Interviewer: The target is gluconokinase: MSVRIVVMGPSGSGKSTVGAFLAGSLGARFIDGDDLHPRENVRKMAAGVPLDDADRQPWLRVVGEILQSEERIVVACSALRRVYRDVIRGEAPDTFFAELAIDRAVLEERMRLRVDHFMPAALLDSQLQTLESLEADEEGIRVDAAADVRTASALIAAAVGER

The starting nanobody, with both chains numbered sequentially, is: EVQLVESGGGLVQAGGSLRLSCAASGFTSRIFATTWYRQAPGKEREWVAAILDDGETMYADSVKGRFTISRDNSKNTVYLQMNSLKPEDTAVYYCNVHIIPRRGVFKSYWGQGTQVTVSS

Here is the predicted structure of the unmutated complex.
Amino acid sequence: MSVRIVVMGPSGSGKSTVGAFLAGSLGARFIDGDDLHPRENVRKMAAGVPLDDADRQPWLRVVGEILQSEERIVVACSALRRVYRDVIRGEAPDTFFAELAIDRAVLEERMRLRVDHFMPAALLDSQLQTLESLEADEEGIRVDAAADVRTASALIAAAVGER
Amino acid sequence: EVQLVESGGGLVQAGGSLRLSCAASGFTSRIFATTWYRQAPGKEREWVAAILDDGETMYADSVKGRFTISRDNSKNTVYLQMNSLKPEDTAVYYCNVHIIPRRGVFKSYWGQGTQVTVSS
């Protein structure tokens, strides 16, 4: 049976750490979704220009395409809005979403403490305002971001097995 | 209606013991996992322990050997036995329960929390 998982959540929620650990435990490939951006998006981000939904569309399609091309794969991708997740599922319909849920105050404190911070606090607020948590008809799990990596991975892996 | 009630908190001297309970009622689906968290004033919520429906248990390093999570399926209740308590264990303790959905999202429910205070 295929295992296709997106670990989602805002920047700073632990997506890549949980995703990489989970992939290792499942014998699956891990990809950081940020590595899949087309060259045009990379140029915009390097120039400090925020991406819009038109910029995201081709990127999200690539995320879905690579999910569908693999039997066992975990991708870390913010996927903050339902419509973004729908683009991914358009290419990979059996994708399971693992949302790392985090309180605004916790995320703000984590971002304040980072020395190599990529995203300013104001852009972080925009991500949290954009976030649309997993809806009842989506296949996935919400796990509190305070869970350690092993626990989050174990819950996600076990939930996928219960499907 | 779904209810998740923690109990068993209180004031205890360092080195003492408490047993917390997380009693679940009103769930129509089988419980998949129960997780204990704690939050001290001014600190982030911290994971403490988890028990899955297959009986697998996991513990934070800070509590290993002192805390034991267990489940009584006849009472639909999960316990956290806390021994050798230290002042740094002082926090509000919350349980979080995931249910197995008929379809869709394995979502979780939180209790209201129970205060544990460990005096030196």

Designer: All structures and binding changes here are computed predictions, not laboratory measurements.

Interviewer: The first step puts lysine in place of the binder's Arg30, which forms a CDR1 salt bridge with the target's Glu162. Is predicted binding worse or better?

Designer: Far worse, with no reliable bound arrangement. Lysine keeps the charge, so arginine's reach or broader hydrogen-bonding group may matter. Arg30 stays.

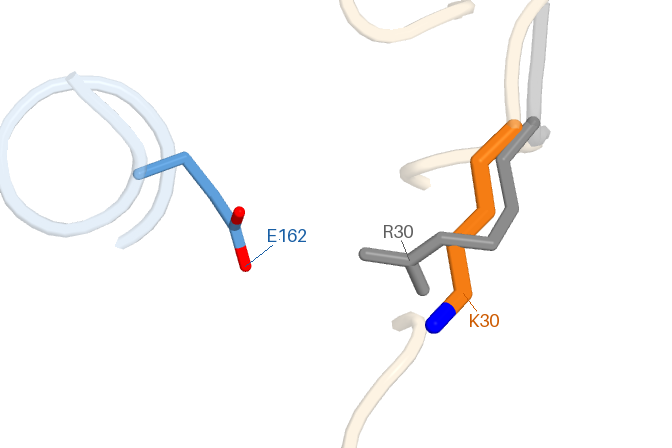
Lysine in place of Arg30 beside the target's Glu162, with the old side chain gray, the new orange and the target blue. In every panel, a dashed line is a polar contact in that particular model; a bond that most other predictions lack is treated as absent in the text.

Interviewer: In CDR3, Ile100 grazes the target's Glu162, while Phe106 rests against its Phe96, Ile141, Ala159 and Glu162 and pairs backbones with Gly140. Are glutamine at 100 and asparagine at 106 expected to increase affinity?

Designer: No, a large decrease is expected, and the placement becomes uncertain. Putting polar asparagine on a hydrophobic patch is the likelier cause, though the mutations aren't separated. Both are dropped.

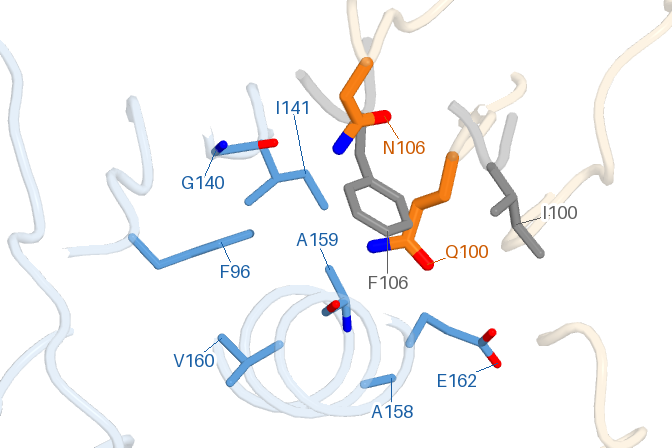
Gln100 and Asn106, overlaid on the parent's pose, near the target's Phe96, Ile141, Ala159 and Glu162.

Interviewer: Phe32 covers the target's Ala158, Ala159 and Glu162; Arg103 brushes its Ala136 and Glu139. Is binding gained or reduced with isoleucine and leucine, respectively?

Designer: Greatly reduced in the prediction, with no convincing complex, so the parent stands. Branched isoleucine may fit that helix poorly, or the loop may miss a positive charge near acidic residues.

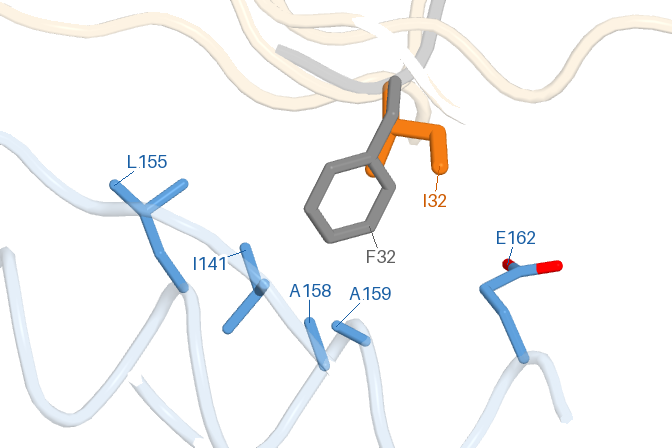
Isoleucine in place of Phe32, overlaid on the parent's pose, by the target's Ala158, Ala159 and Glu162.

Interviewer: His98 lies against the target's Ile141 and hydrogen-bonds to its Arg142 backbone. Would asparagine there, with histidine in place of the helix-covering Phe32, be a step backward?

Designer: Yes, predicted binding worsens sharply, and neither is kept. No dependable pose emerges, but the smaller asparagine might fail to reach that strand.

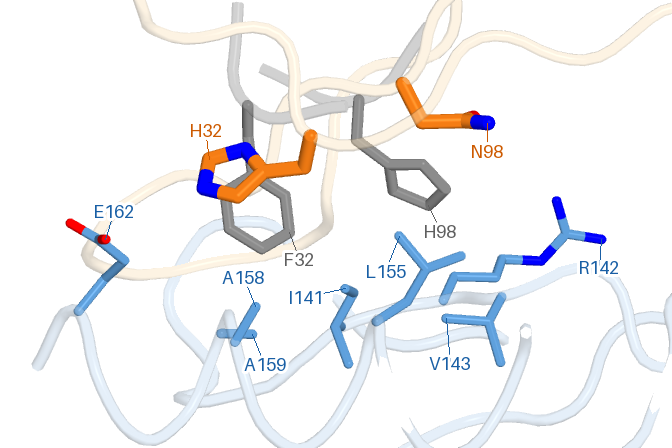
His32 and Asn98 with the target's Ile141, Arg142, Leu155 and Ala158.

Interviewer: Lys107 in CDR3 has no consistent target contact. Is predicted binding worse or better with glutamate in its place?

Designer: Far better, making this the new parent. Glu107 forms a salt bridge with the target's Arg142, probably turning repulsion into attraction. The binder's Met58 also gains contact with the target's Arg150, and Ile100 settles against Glu162.

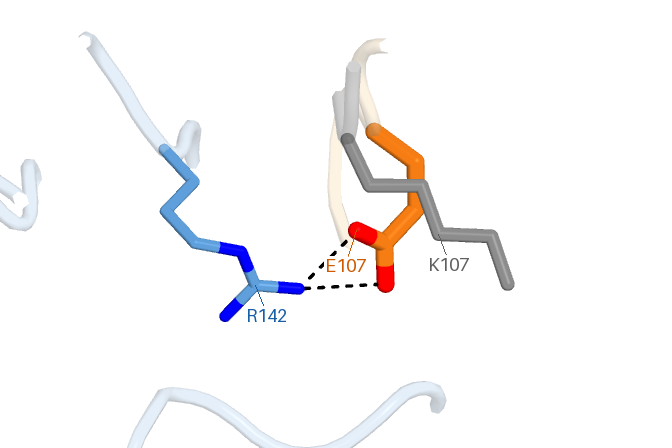
Glutamate in place of Lys107 beside the target's Arg142.

Interviewer: Next, histidine again replaces Phe32 on the target's helix, and methionine replaces Ser108, which only skims the target's Arg142. Is affinity expected to increase?

Designer: Yes, an increase is expected, and both carry forward. His32 keeps the alanine contacts and hydrogen-bonds to the target's Leu155 backbone. Met108 lies along the target's Val143 and Asp144, and the binder's Leu52 reaches Ala154. Either mutation could be responsible, but tolerating His32 here casts suspicion on the earlier Asn98.

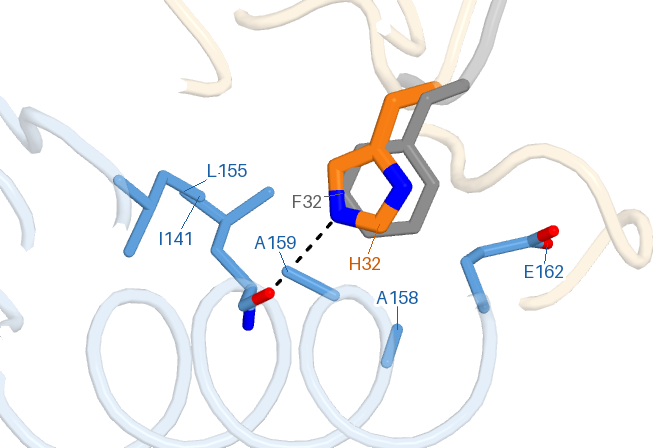
Histidine in place of Phe32 by the target's Leu155, Ala158 and Ala159.

Interviewer: Is binding gained or reduced with phenylalanine back in place of His32, and arginine in place of Met108, given those helix and strand contacts?

Designer: Heavily reduced, the prediction says, with no trustworthy pose. The parent stays. Phenylalanine was acceptable before, so I suspect Arg108, which would put positive charge near the target's Arg142.

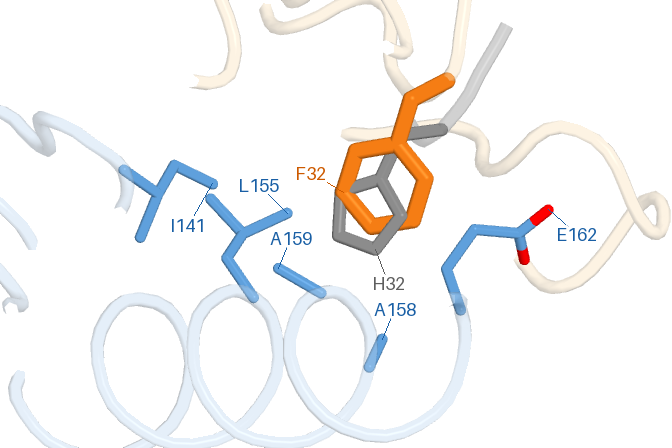
Phenylalanine in place of His32 by the target's Leu155, Ala158 and Glu162.

Interviewer: Ala33 lightly touches the target's Leu155, and Ile100 leans on its Glu162. Would glycine at 33 and arginine at 100 be a step backward?

Designer: No, a predicted step forward, and both join the parent. Gly33 remains marginal, while Arg100 forms a salt bridge with Glu162 and hydrogen-bonds to its backbone. The binder's His32 and Trp47 gain hydrogen bonds to the target's Glu162 and Thr151, though Val105 loses some packing. Charge pairing plausibly helps, but glycine's share is unknown.

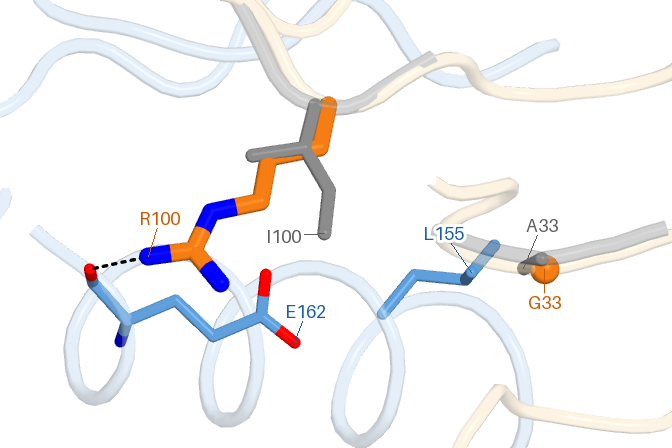
Gly33 and Arg100 with the target's Leu155 and Glu162.

Interviewer: His98 and Phe106 both touch the target's Ile141, and Phe106 also reaches its Phe96 and Ala159. Is predicted binding worse or better with tyrosine at 98 and methionine at 106?

Designer: Far worse, so both are discarded. Tyr98 reaches the target's Val143, Leu155 and Asp144 backbone but gives up the Arg142 bond. Met106 keeps the backbone pairing but loses Phe96, and the new hydrogen bonds from His32 and Trp47 vanish. Bulkier tyrosine may shift the binder.

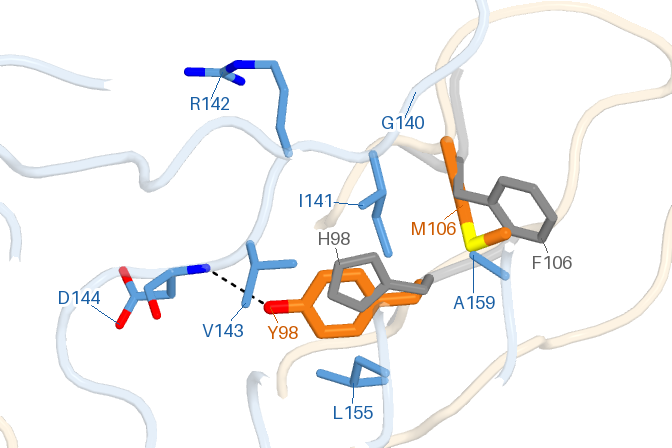
Tyr98 and Met106 among the target's Ile141, Arg142, Val143, Asp144 and Leu155.

Interviewer: Gly104's backbone hydrogen-bonds to the target's Glu139, and Met108 lies along its Arg142 to Asp144. Are leucine at 104 and glutamine at 108 expected to increase affinity?

Designer: No, a steep decrease is expected, with no settled pose, and neither stays. Leucine may crowd the loop, while glutamine offers less hydrophobic surface.

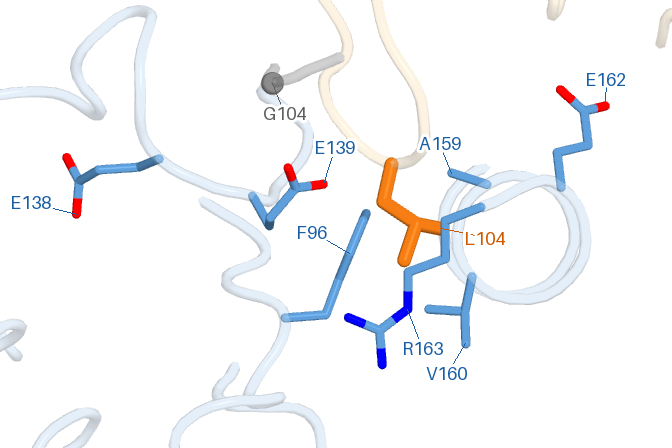
Leucine in place of Gly104, overlaid on the parent's pose, near the target's Glu138 and Glu139.

Interviewer: At those same contacts, is binding gained or reduced with histidine in place of Gly104 and isoleucine in place of Met108?

Designer: Predicted binding is much reduced and the placement again unclear, so the parent holds. Isoleucine is hydrophobic, suggesting that shape matters at 108 or that losing glycine does the damage.

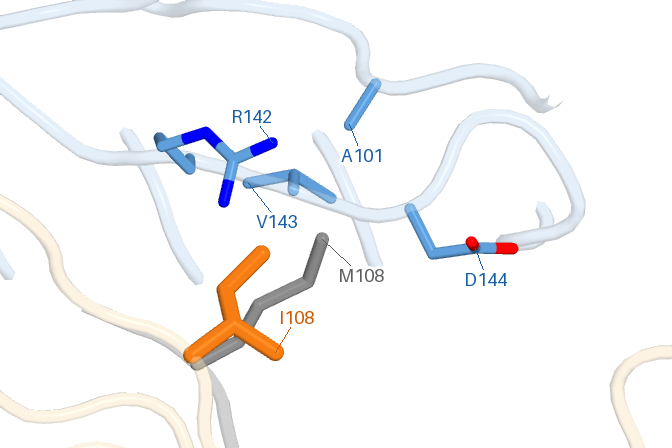
Isoleucine in place of Met108, overlaid on the parent's pose, by the target's Arg142, Val143 and Asp144.

Interviewer: Asp53 in CDR2 sits near the target's like-charged Glu162. Would glutamate there, with serine in place of Gly104 beside the target's Glu139, be a step backward?

Designer: Yes, modelled binding worsens greatly, and both are rejected. Glu53 retains the unfavorable charge. Ser104 hydrogen-bonds to the target's Ala136 and Glu139, but the binder's Arg100 abandons Glu162 for Glu139. The new bonds may come at the price of a rearranged loop.

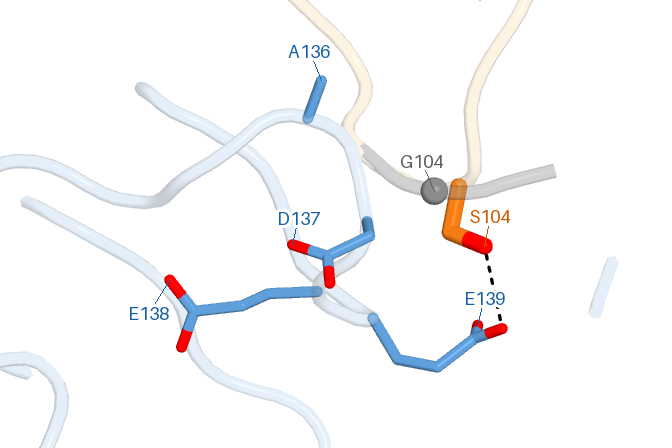
Serine in place of Gly104 beside the target's Ala136, Glu138 and Glu139.

Interviewer: Tyr59 just grazes the target's Arg150. Is predicted binding worse or better with leucine there, and tyrosine in place of Gly104, Glu139's partner?

Designer: Far worse; the parent is unchanged. Leu59 stays peripheral. Tyr104 contacts the target's Asp137 and Glu139 and bonds to its Gly140 backbone, replacing the original hydrogen bond. Those contacts don't readily explain so large a drop.

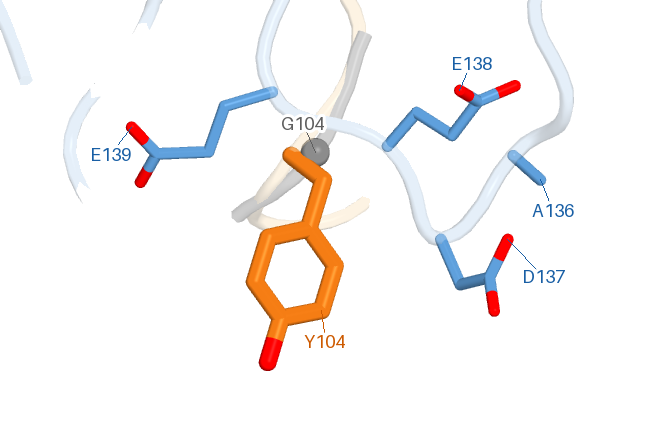
Tyrosine in place of Gly104 beside the target's Asp137 and Glu139.

Interviewer: Is proline alone in place of Gly104, at that Glu139 contact, expected to increase affinity?

Designer: No, a decrease is expected, so glycine stays. Pro104 touches the target's Asp137 and Glu139 but lacks the hydrogen bond. The binder's Val105 loses its packing on Gly140 and Ile141, and Phe106 loses Phe96. Since every replacement accompanies a decline, glycine probably permits a loop shape that seats its neighbors.

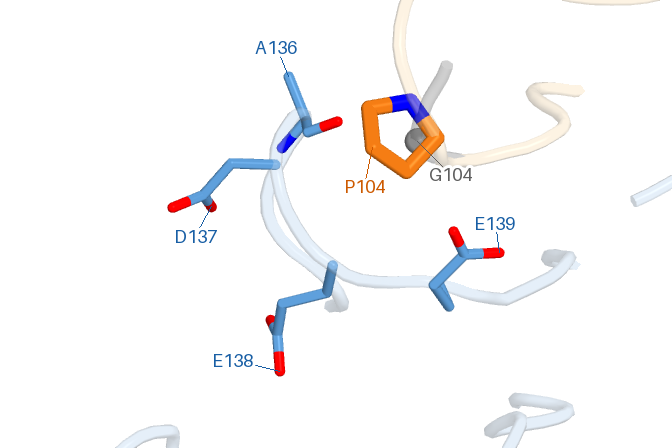
Proline in place of Gly104 beside the target's Asp137 and Glu139.

Interviewer: Is binding gained or reduced with phenylalanine in place of the peripheral Tyr59, and leucine in place of Phe106 on the target's Phe96, Ile141 and Ala159?

Designer: Reduced, as predicted here, and neither is kept. Phe59 makes no lasting contact. Leu106 preserves the backbone pairing but, like methionine, misses Phe96, suggesting the aromatic ring fills this patch better.

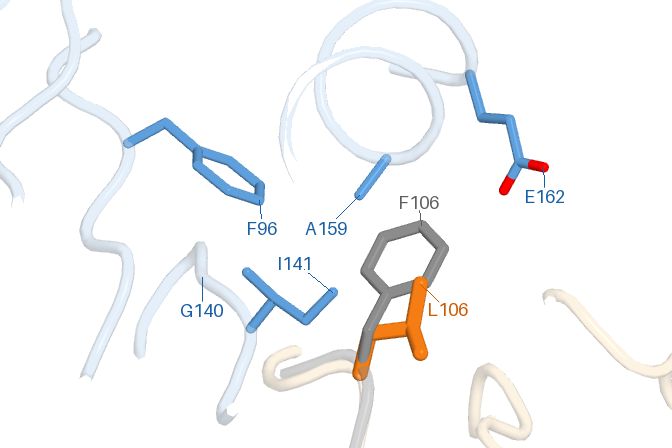
Leucine in place of Phe106 near the target's Phe96, Ile141 and Ala159.

Interviewer: Which design comes out best overall?

Designer: The parent carrying His32, Gly33, Arg100, Glu107 and Met108, predicted with a confident interface to bind far better than the start: EVQLVESGGGLVQAGGSLRLSCAASGFTSRIHGTTWYRQAPGKEREWVAAILDDGETMYADSVKGRFTISRDNSKNTVYLQMNSLKPEDTAVYYCNVHIRPRRGVFEMYWGQGTQVTVSS

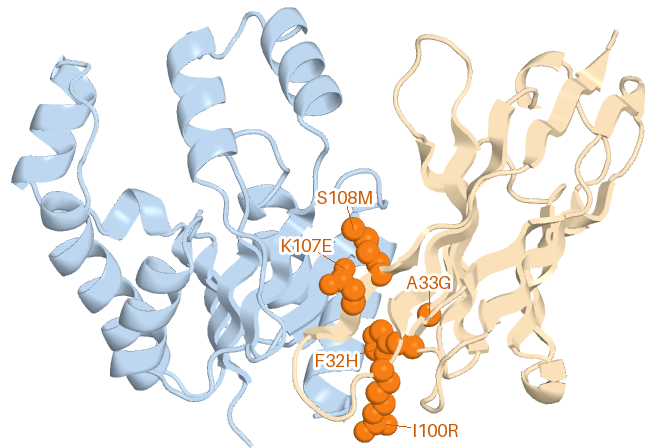
The final complex, with the target pale blue, the binder pale orange and the changed side chains as orange spheres.

Interviewer: What does this target want from a binder?

Designer: The predictions favor a CDR3 paired with the target's strand from Gly140 to Arg142, with flexible glycine at binder position 104, an aromatic ring at 106 and histidine at 98. An acid at 107 facing Arg142 is the clearest single gain. Methionine at 108, histidine at 32 and arginine at 100 facing Glu162 are also favored, though each arrives with another mutation.

Untested positions support the interface too: the binder's Glu44 and Arg45 pair with the target's Arg110, Asp103 and Asp144, while Trp47, Leu52 and Met58 cover the helix around Thr151 and Ala154. The predictions argue against positive charge near Arg142, lysine at 30, and replacing Gly104 or Phe106, even when a substitute adds contacts.